Scientist: What surface does this minibinder cover on its target, the FMN-dependent NADPH-azoreductase from Bacilli?

Target: MIFIGFPIFQASIPGSLKNVFDLLPVNAFHDKVIGLVATAGSSKHYLIPEMHLKPILSYMKAHTMQTYVFIEEKDFSNQQIVNDDVVFRLKALAQSTMRTAKVQQQVLEEENNQYDF

Starting binder: MSEEQKEIQEIIKKGLKENPEIDKELVEEIVEKVKNASEKIKDPEELEKVLIDLILNYLKSAAAFILLL

Co-folded model of the target and the binder:
Amino acid sequence: MIFIGFPIFQASIPGSLKNVFDLLPVNAFHDKVIGLVATAGSSKHYLIPEMHLKPILSYMKAHTMQTYVFIEEKDFSNQQIVNDDVVFRLKALAQSTMRTAKVQQQVLEEENNQYDF
Amino acid sequence: MSEEQKEIQEIIKKGLKENPEIDKELVEEIVEKVKNASEKIKDPEELEKVLIDLILNYLKSAAAFILLL
């Protein structure tokens, strides 16, 4: 499983993150379960992970978690996350992504065992 | 860590550092934390703590992270 965290810059993903995807083999995320976390200066960018990142990951054949955690600048204080709902959503993402990745790995192992006589 | 995962991590490190606006020292710190975390995470509570730490660090650098587990 994979976790991708990124700030939203210029209403999109960072150029450095796009550069990583351009350098990776197209199968690098194939059958991987991916959890997403985004940070932004305002809530108006809430859909950027959905509209700009998920299409790329779908092209790379990843299994991206439907729900992602979106964190705003107001959710931070004194270099800490001070919004309890954000911390709860991060815990929920960690739990659901780990569960989904375990199930996916078991399915892939069963499929391989069926074809390896 | 598998040989394939090691190759992917080196590509991630290279891609993140090839931005002239990036703090390369902070990228090295994030990449090192990701490598160390991949060996230690056993349950969701540990993963949550690692995610929070990575989130707080990349706000300083304006950099992304990719955690391979």
């Amino acid at each position: 499983m994979i976790f991708i965290g990124f700030p939203i810059f210029q209403a999109s993903i960072p150029g450095s993150l796009k550069n990583v995807f351009d350098l990776l083999p197209v199968n690098a995320f194939h059958d991987k379960v991916i959890g997403l976390v985004a940070t932004a200066g305002s809530s108006k960018h809430y859909l950027i992970p959905e509209m700009h990142l998920k299409p790329i990951l779908s092209y790379m054949k990843a299994h991206t978690m439907q729900t992602y955690v979106f964190i705003e600048e107001k959710d931070f204080s004194n270099q800490q996350i001070v919004n309890d709902d954000v911390v709860f959503r991060l815990k929920a993402l960690a739990q659901s992504t780990m569960r989904t990745a375990k199930v996916q790995q078991q399915v892939l192992e069963e499929e391989n065992n069926q074809y390896d006589f | 860590m598998s040989e394939e995962q090691k190759e992917i991590q080196e590509i991630i490190k290279k891609g993140l550092k090839e931005n002239p606006e990036i703090d390369k020292e902070l990228v090295e710190e994030i990449v090192e934390k990701v490598k160390n975390a991949s060996e230690k995470i056993k349950d969701p509570e540990e993963l949550e703590k690692v995610l929070i730490d990575l989130i707080l660090n990349y706000l300083k650098s304006a950099a992304a992270f990719i955690l391979l587990l």

Colleague: A largely hydrophobic stretch of strands and flanking helices. The binder's last strand pairs with the target's first, while its first and third helices lie on either side. Every structure and outcome here is a computer's prediction, not an experimental measurement.

Scientist: What does changing the binder with Lys42→Ile + Tyr58→Gln do?

Colleague: It is predicted to impair binding severely. Position 42 only grazes target Met98 either way. Gln58 gains hydrogen bonds to the target's Thr39 and Phe6 backbone, but binder Leu59 loses Thr39. Tyr58 had no steady target contact, so it may have supported the binder's own fold.

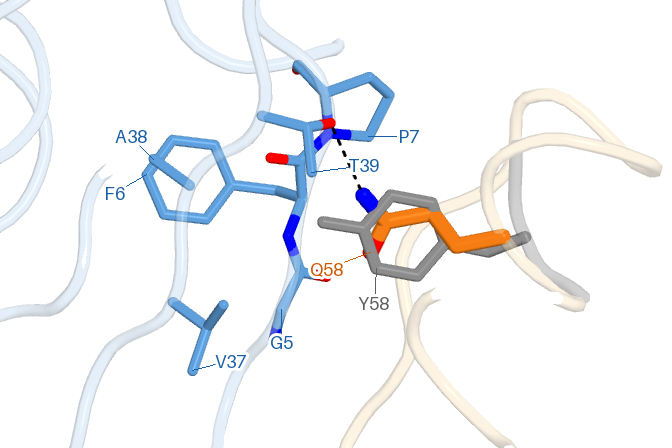
Tyr58→Gln near target Phe6, Pro7 and Thr39, with the old side chain gray, the new one orange and target residues blue. Throughout, dashed lines are the polar contacts of just the one model drawn; the text counts only contacts that most of the models share.

Scientist: And Glu21→Asp + Ser38→Ala?

Colleague: This variant is predicted to improve binding and becomes the current lead. Neither position steadily touches the target before or after, so contacts don't explain it. Alanine may simply suit the binder's second helix better.

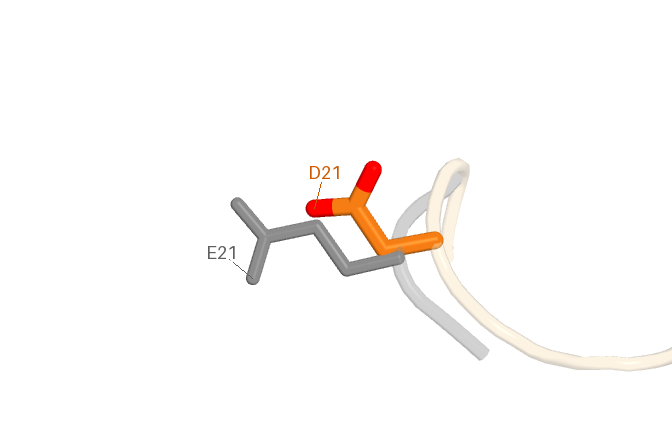
Glu21→Asp, with no target residue close enough to draw.

Scientist: What about Glu48→Arg + Leu51→Phe in the third helix?

Colleague: The pair is predicted to destabilize the complex greatly, so it is dropped. Glu48 lay against target Lys91 and Leu51 against target Phe3, but now the binder cannot be placed reliably. Charge repulsion or crowding by the larger ring could be responsible.

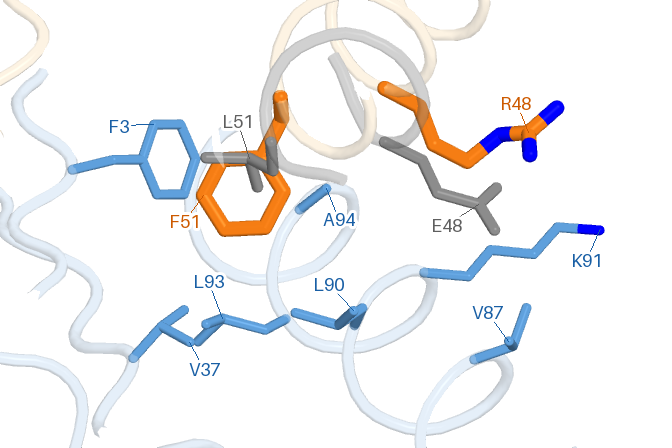
Glu48→Arg + Leu51→Phe, with target residues including Phe3, Leu90 and Lys91.

Scientist: How does Gly15→Asp + Lys60→Arg fare?

Colleague: It is predicted to bind much more weakly. Arg60 gains a salt bridge to target Glu73, but position 15 trades its backbone hydrogen bond to target Asn19 for contact with Leu23. Binder Leu16 also loses target Ser16 and Val20, suggesting that a side chain at 15 displaces the first helix.

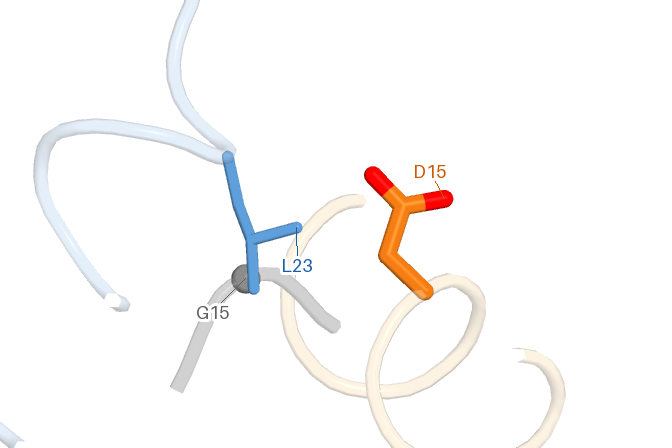
Gly15→Asp beside target Leu23, with the old binder laid onto the new pose.

Scientist: Suppose the binder takes Asn19→Ser + Leu56→Val?

Colleague: That is predicted to boost binding, and both replacements join the current lead. Ser19 keeps contact with target Ser16 and adds a hydrogen bond to its backbone. Val56 exchanges target Phe76 for Ile81 while keeping Gln79 and Gln80. Either smaller side chain may fit more snugly.

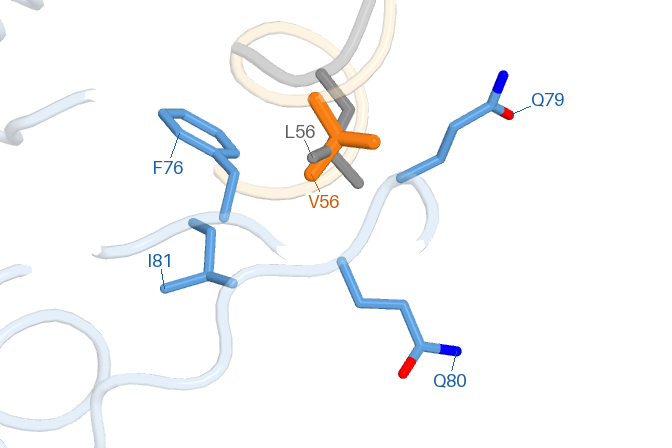
Leu56→Val among target Phe76, Gln79, Gln80 and Ile81.

Scientist: And Ile52→Tyr + Ala64→Val?

Colleague: Together they are predicted to stabilize the complex, and both are kept. Ile52 only brushed the target, whereas Tyr52 rests on its Ile81 and Leu90 and hydrogen-bonds to the Ile81 backbone. Val64 reaches target Pro14 as well as Phe6. Both plausibly fill hydrophobic space.

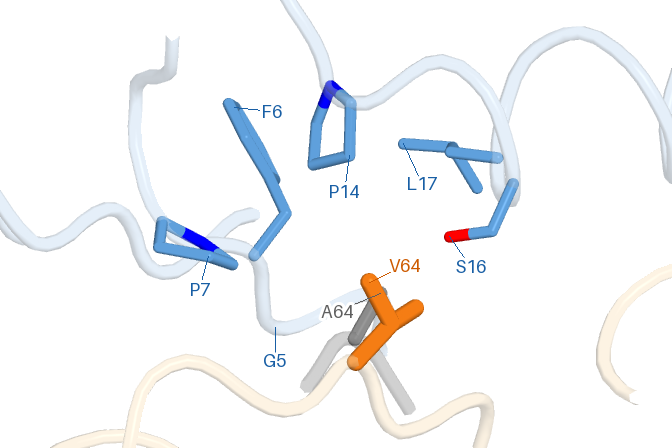
Ala64→Val near target Phe6, Pro14 and Leu17.

Scientist: What happens with Ile11→Val + Leu51→Pro?

Colleague: This variant is predicted to diminish binding sharply and is discarded. Val11 retains target Leu23 and Leu24. Pro51 keeps target Phe3 but swaps Leu90 for Met98, and binder Pro44 loses target Gln95 and Met98. Proline lacks the backbone hydrogen a helix needs, so it probably distorts the third helix.

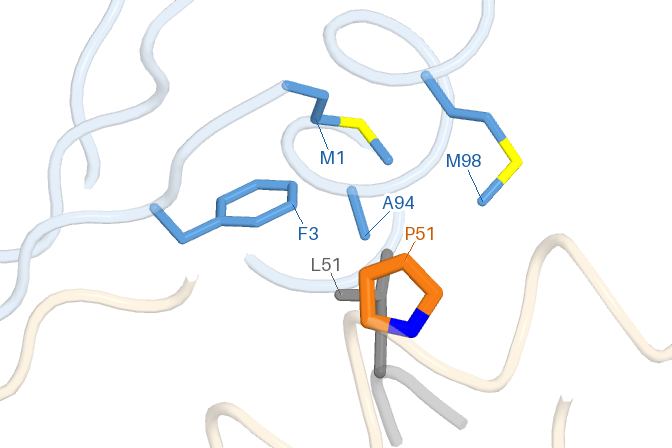
Leu51→Pro near target Phe3 and Met98, with the old binder laid onto the new pose.

Scientist: What about Asp43→Ser + Glu48→Val?

Colleague: Predicted binding is about unchanged, so the current lead stays. Position 43 still just skims target Met98, and Val48 meets target Lys91 as glutamate did. Neither negative charge seems essential.

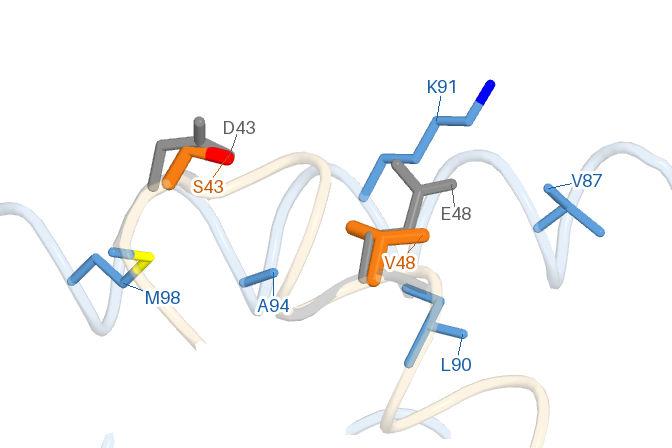
Asp43→Ser + Glu48→Val, with target residues including Lys91 and Met98.

Scientist: And Leu16→Asn + Val56→Gln?

Colleague: The pair is predicted to impair binding badly. Asn16 hardly reaches target Ser16 and Val20, which leucine covered. Gln56 gives up target Gln79 and gains a hydrogen bond to the Ile81 backbone. Polar groups probably make poor substitutes for hydrophobic packing at one or both sites.

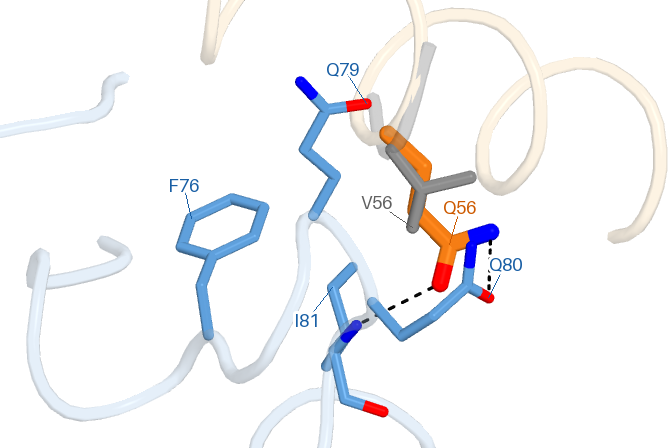
Val56→Gln beside target Gln79, Gln80 and Ile81.

Scientist: How about Ile12→Leu + Glu48→Leu?

Colleague: Much weaker binding is predicted, and neither is kept. Position 12 shifts from target Val20 to Leu24. Leu48 adds target Leu90 to its Lys91 contact, while binder Tyr52 loses Leu90. Since valine was tolerated at 48, the cause may be leucine's extra reach there or the altered shape at 12.

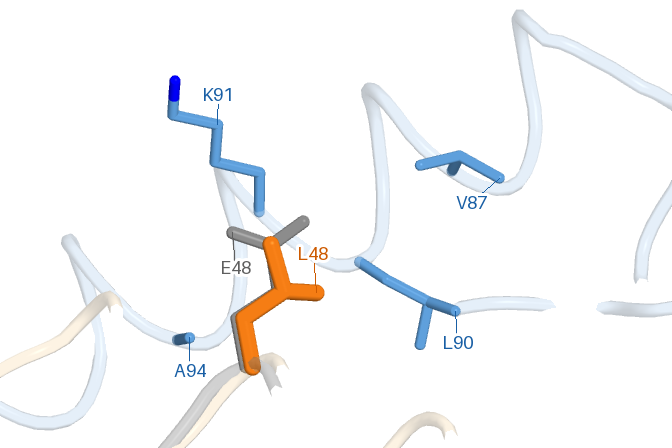
Glu48→Leu near target Leu90 and Lys91.

Scientist: What does Lys60→Tyr + Val64→Ile do?

Colleague: It is predicted to leave binding much as it was, and the current lead stands. Tyr60 keeps target Phe76 and adds Gln79, while Ile64 adds target Leu17 to Phe6 and Pro14. Both sites seem to have room, without rewarding the extra bulk.

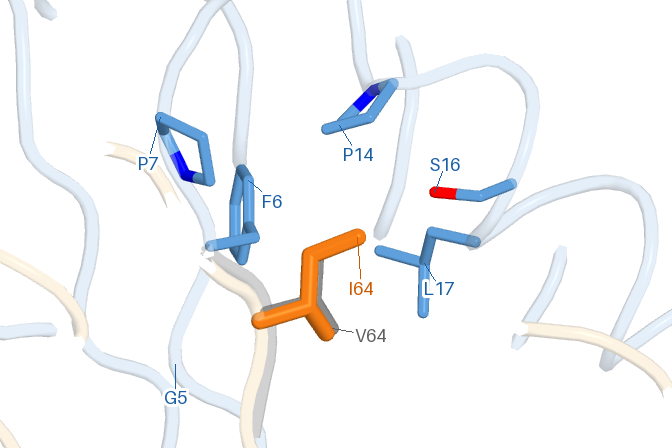
Val64→Ile near target Phe6, Pro14 and Leu17.

Scientist: And Leu16→His + Leu59→Ile?

Colleague: They are predicted to destabilize the complex markedly. His16 holds target Val20 but loses Ser16. Ile59 keeps target Gly5, Phe6, Pro7 and Thr39 but loses Val37. Both variants with a more polar residue at 16 fare poorly, which hints at a need for leucine, though neither isolates it.

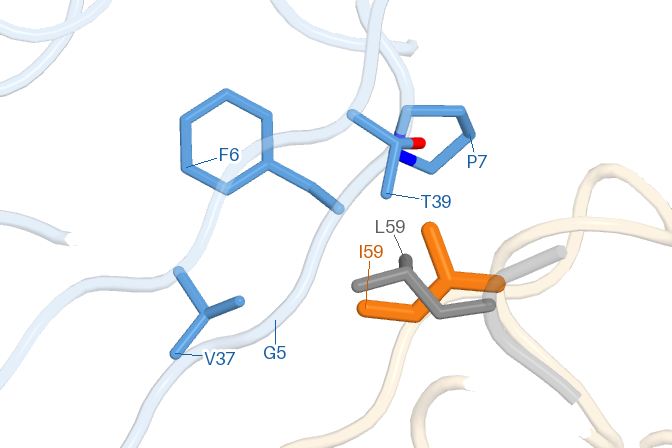
Leu59→Ile among target Gly5, Phe6, Pro7, Val37 and Thr39.

Scientist: What about Ile22→Gln + Ala62→Gly, both in binder loops?

Colleague: This variant is predicted to bind more tightly and takes over as the current lead. Gln22, where isoleucine made no steady contact, only brushes target Phe9 and Ser16, and Gly62 loosens alanine's hold on Phe9. The gain may be indirect. Binder Asp21 now lies against Phe9 and hydrogen-bonds to the target's Gly15 backbone, while binder Glu18 hydrogen-bonds to target Asn19.

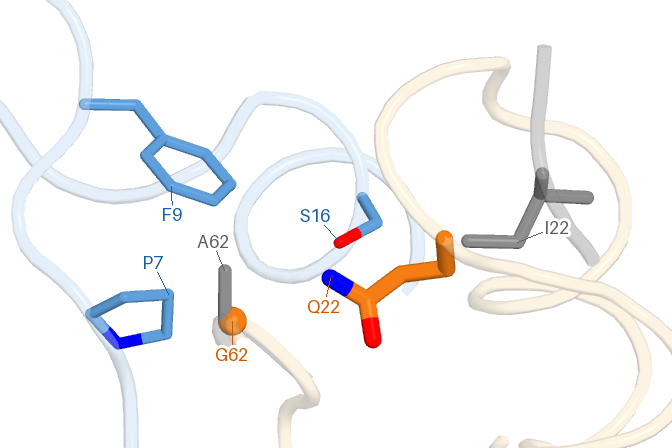
Ile22→Gln + Ala62→Gly near target Pro7, Phe9 and Ser16.

Scientist: How does Pro44→Gln + Glu48→Asp compare?

Colleague: No real change in binding is predicted, so it isn't adopted. Gln44 keeps target Gln95 and Met98 and hydrogen-bonds to the Lys91 backbone, while Asp48 stays against Lys91. Binder Tyr52 loses target Leu90, perhaps offsetting the new bond.

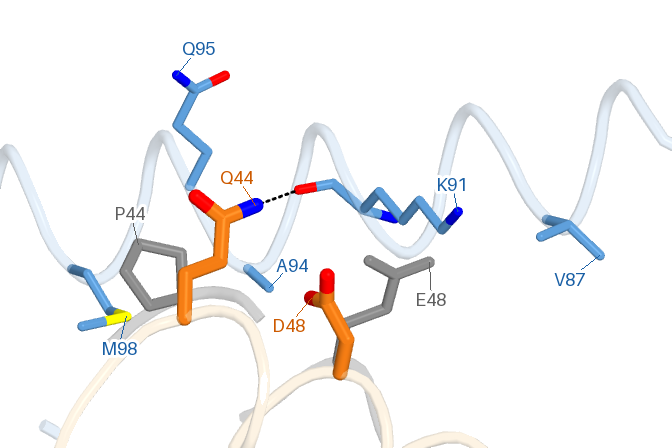
Pro44→Gln + Glu48→Asp near target Lys91, Gln95 and Met98.

Scientist: And Leu47→Ile + Tyr52→Ile?

Colleague: Predicted binding stays roughly level, leaving the current lead in place. Ile47 adds target Met1 to Phe3, Ala94 and Met98. Ile52 still touches target Ile81 but loses the hydrogen bond and Leu90. Either Ile47 compensates, or the earlier gain owed more to Val64 than to Tyr52.

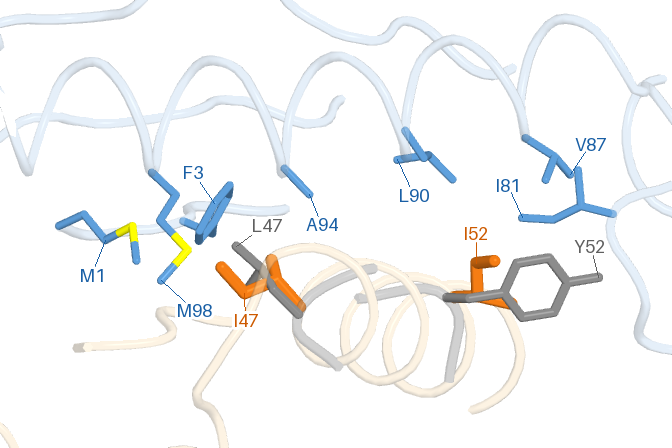
Leu47→Ile + Tyr52→Ile, with target residues including Met1, Phe3, Ile81 and Leu90.

Scientist: What about Glu48→Ala + Lys60→Arg?

Colleague: The complex is predicted to be about as stable, and neither replacement is kept. Ala48 still meets target Lys91. Arg60 keeps target Phe76 and forms a salt bridge to Glu73, with no net benefit. Arginine's tolerance here points to Gly15→Asp as the likelier cause of the earlier loss.

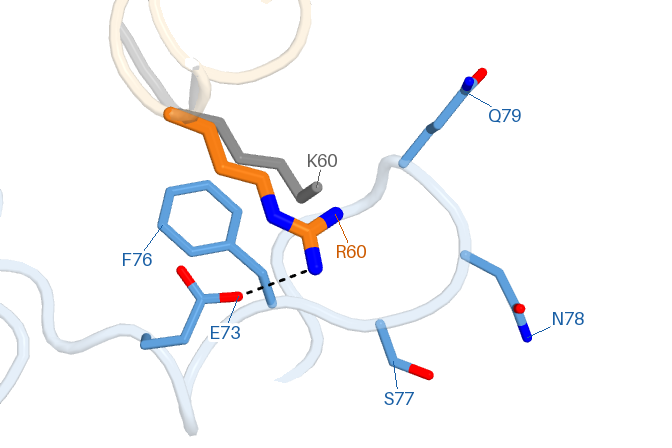
Lys60→Arg near target Glu73 and Phe76.

Scientist: And Leu59→Tyr + Leu69→Met?

Colleague: It is predicted to bind about as well, so the current lead remains. Tyr59 leaves leucine's pocket around target Pro7, Val37 and Thr39 for Phe76. Met69 loses target Phe3 but keeps backbone pairing with Met1. The contacts don't explain why these losses cost so little, but the result casts further suspicion on His16, rather than Ile59, in that earlier pair.

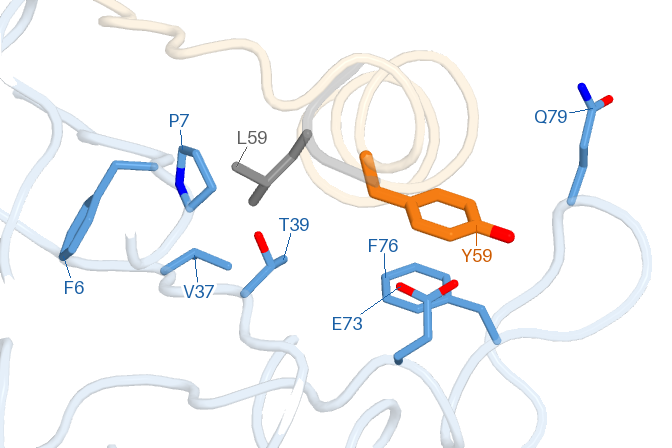
Leu59→Tyr, with target residues including Val37, Thr39 and Phe76.

Scientist: Which design is best overall?

Colleague: The one carrying Asn19→Ser + Glu21→Asp + Ile22→Gln + Ser38→Ala + Ile52→Tyr + Leu56→Val + Ala62→Gly + Ala64→Val. It is predicted to bind far more tightly than the starting binder, with a confidently modelled interface.

Final binder: MSEEQKEIQEIIKKGLKESPDQDKELVEEIVEKVKNAAEKIKDPEELEKVLYDLIVNYLKSGAVFILLL

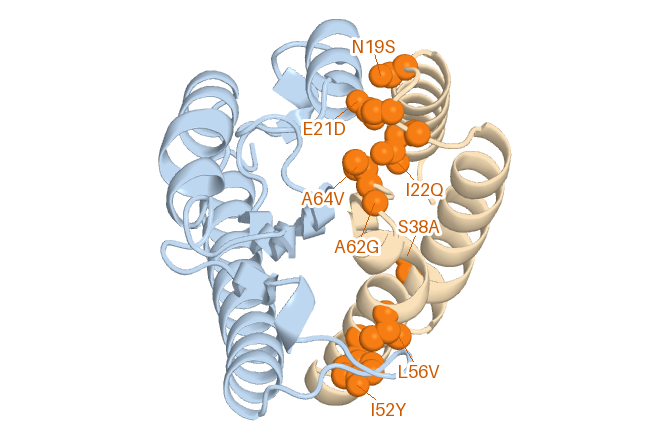
The whole final complex, with the target pale blue, the binder pale orange and side chains that differ from the start as orange spheres.

Scientist: So what does this target want from a binder?

Colleague: The predictions favor a paired strand with hydrophobic packing on both sides. Binder Phe65, Leu67 and Leu69 pair with the backbone of target Gly5, Phe3 and Met1, though only 69 was varied. In the third helix, binder Leu47, Leu51, Ile55, Val56 and Leu59 cover the target's sheet and neighboring residues, including Ile81 and Leu90. Valine or isoleucine suits binder position 64.

Against the target helix bearing Asn19 and Val20, they favor binder Gly15 and Leu16, followed by the short polar Ser19 and Asp21 for hydrogen bonds around target Ser16. Binder position 60 accepts lysine, arginine or tyrosine, and 48 accepts glutamate, aspartate, valine or alanine.

Since replacements came in pairs, blame is inferred, but the predictions argue against aspartate at 15, polar residues at 16 and proline at 51. They also counsel caution with leucine at 12, arginine or leucine at 48, phenylalanine at 51 and glutamine at 56 or 58. An added hydrogen bond or salt bridge is no assurance of better predicted binding, especially when existing packing is disturbed.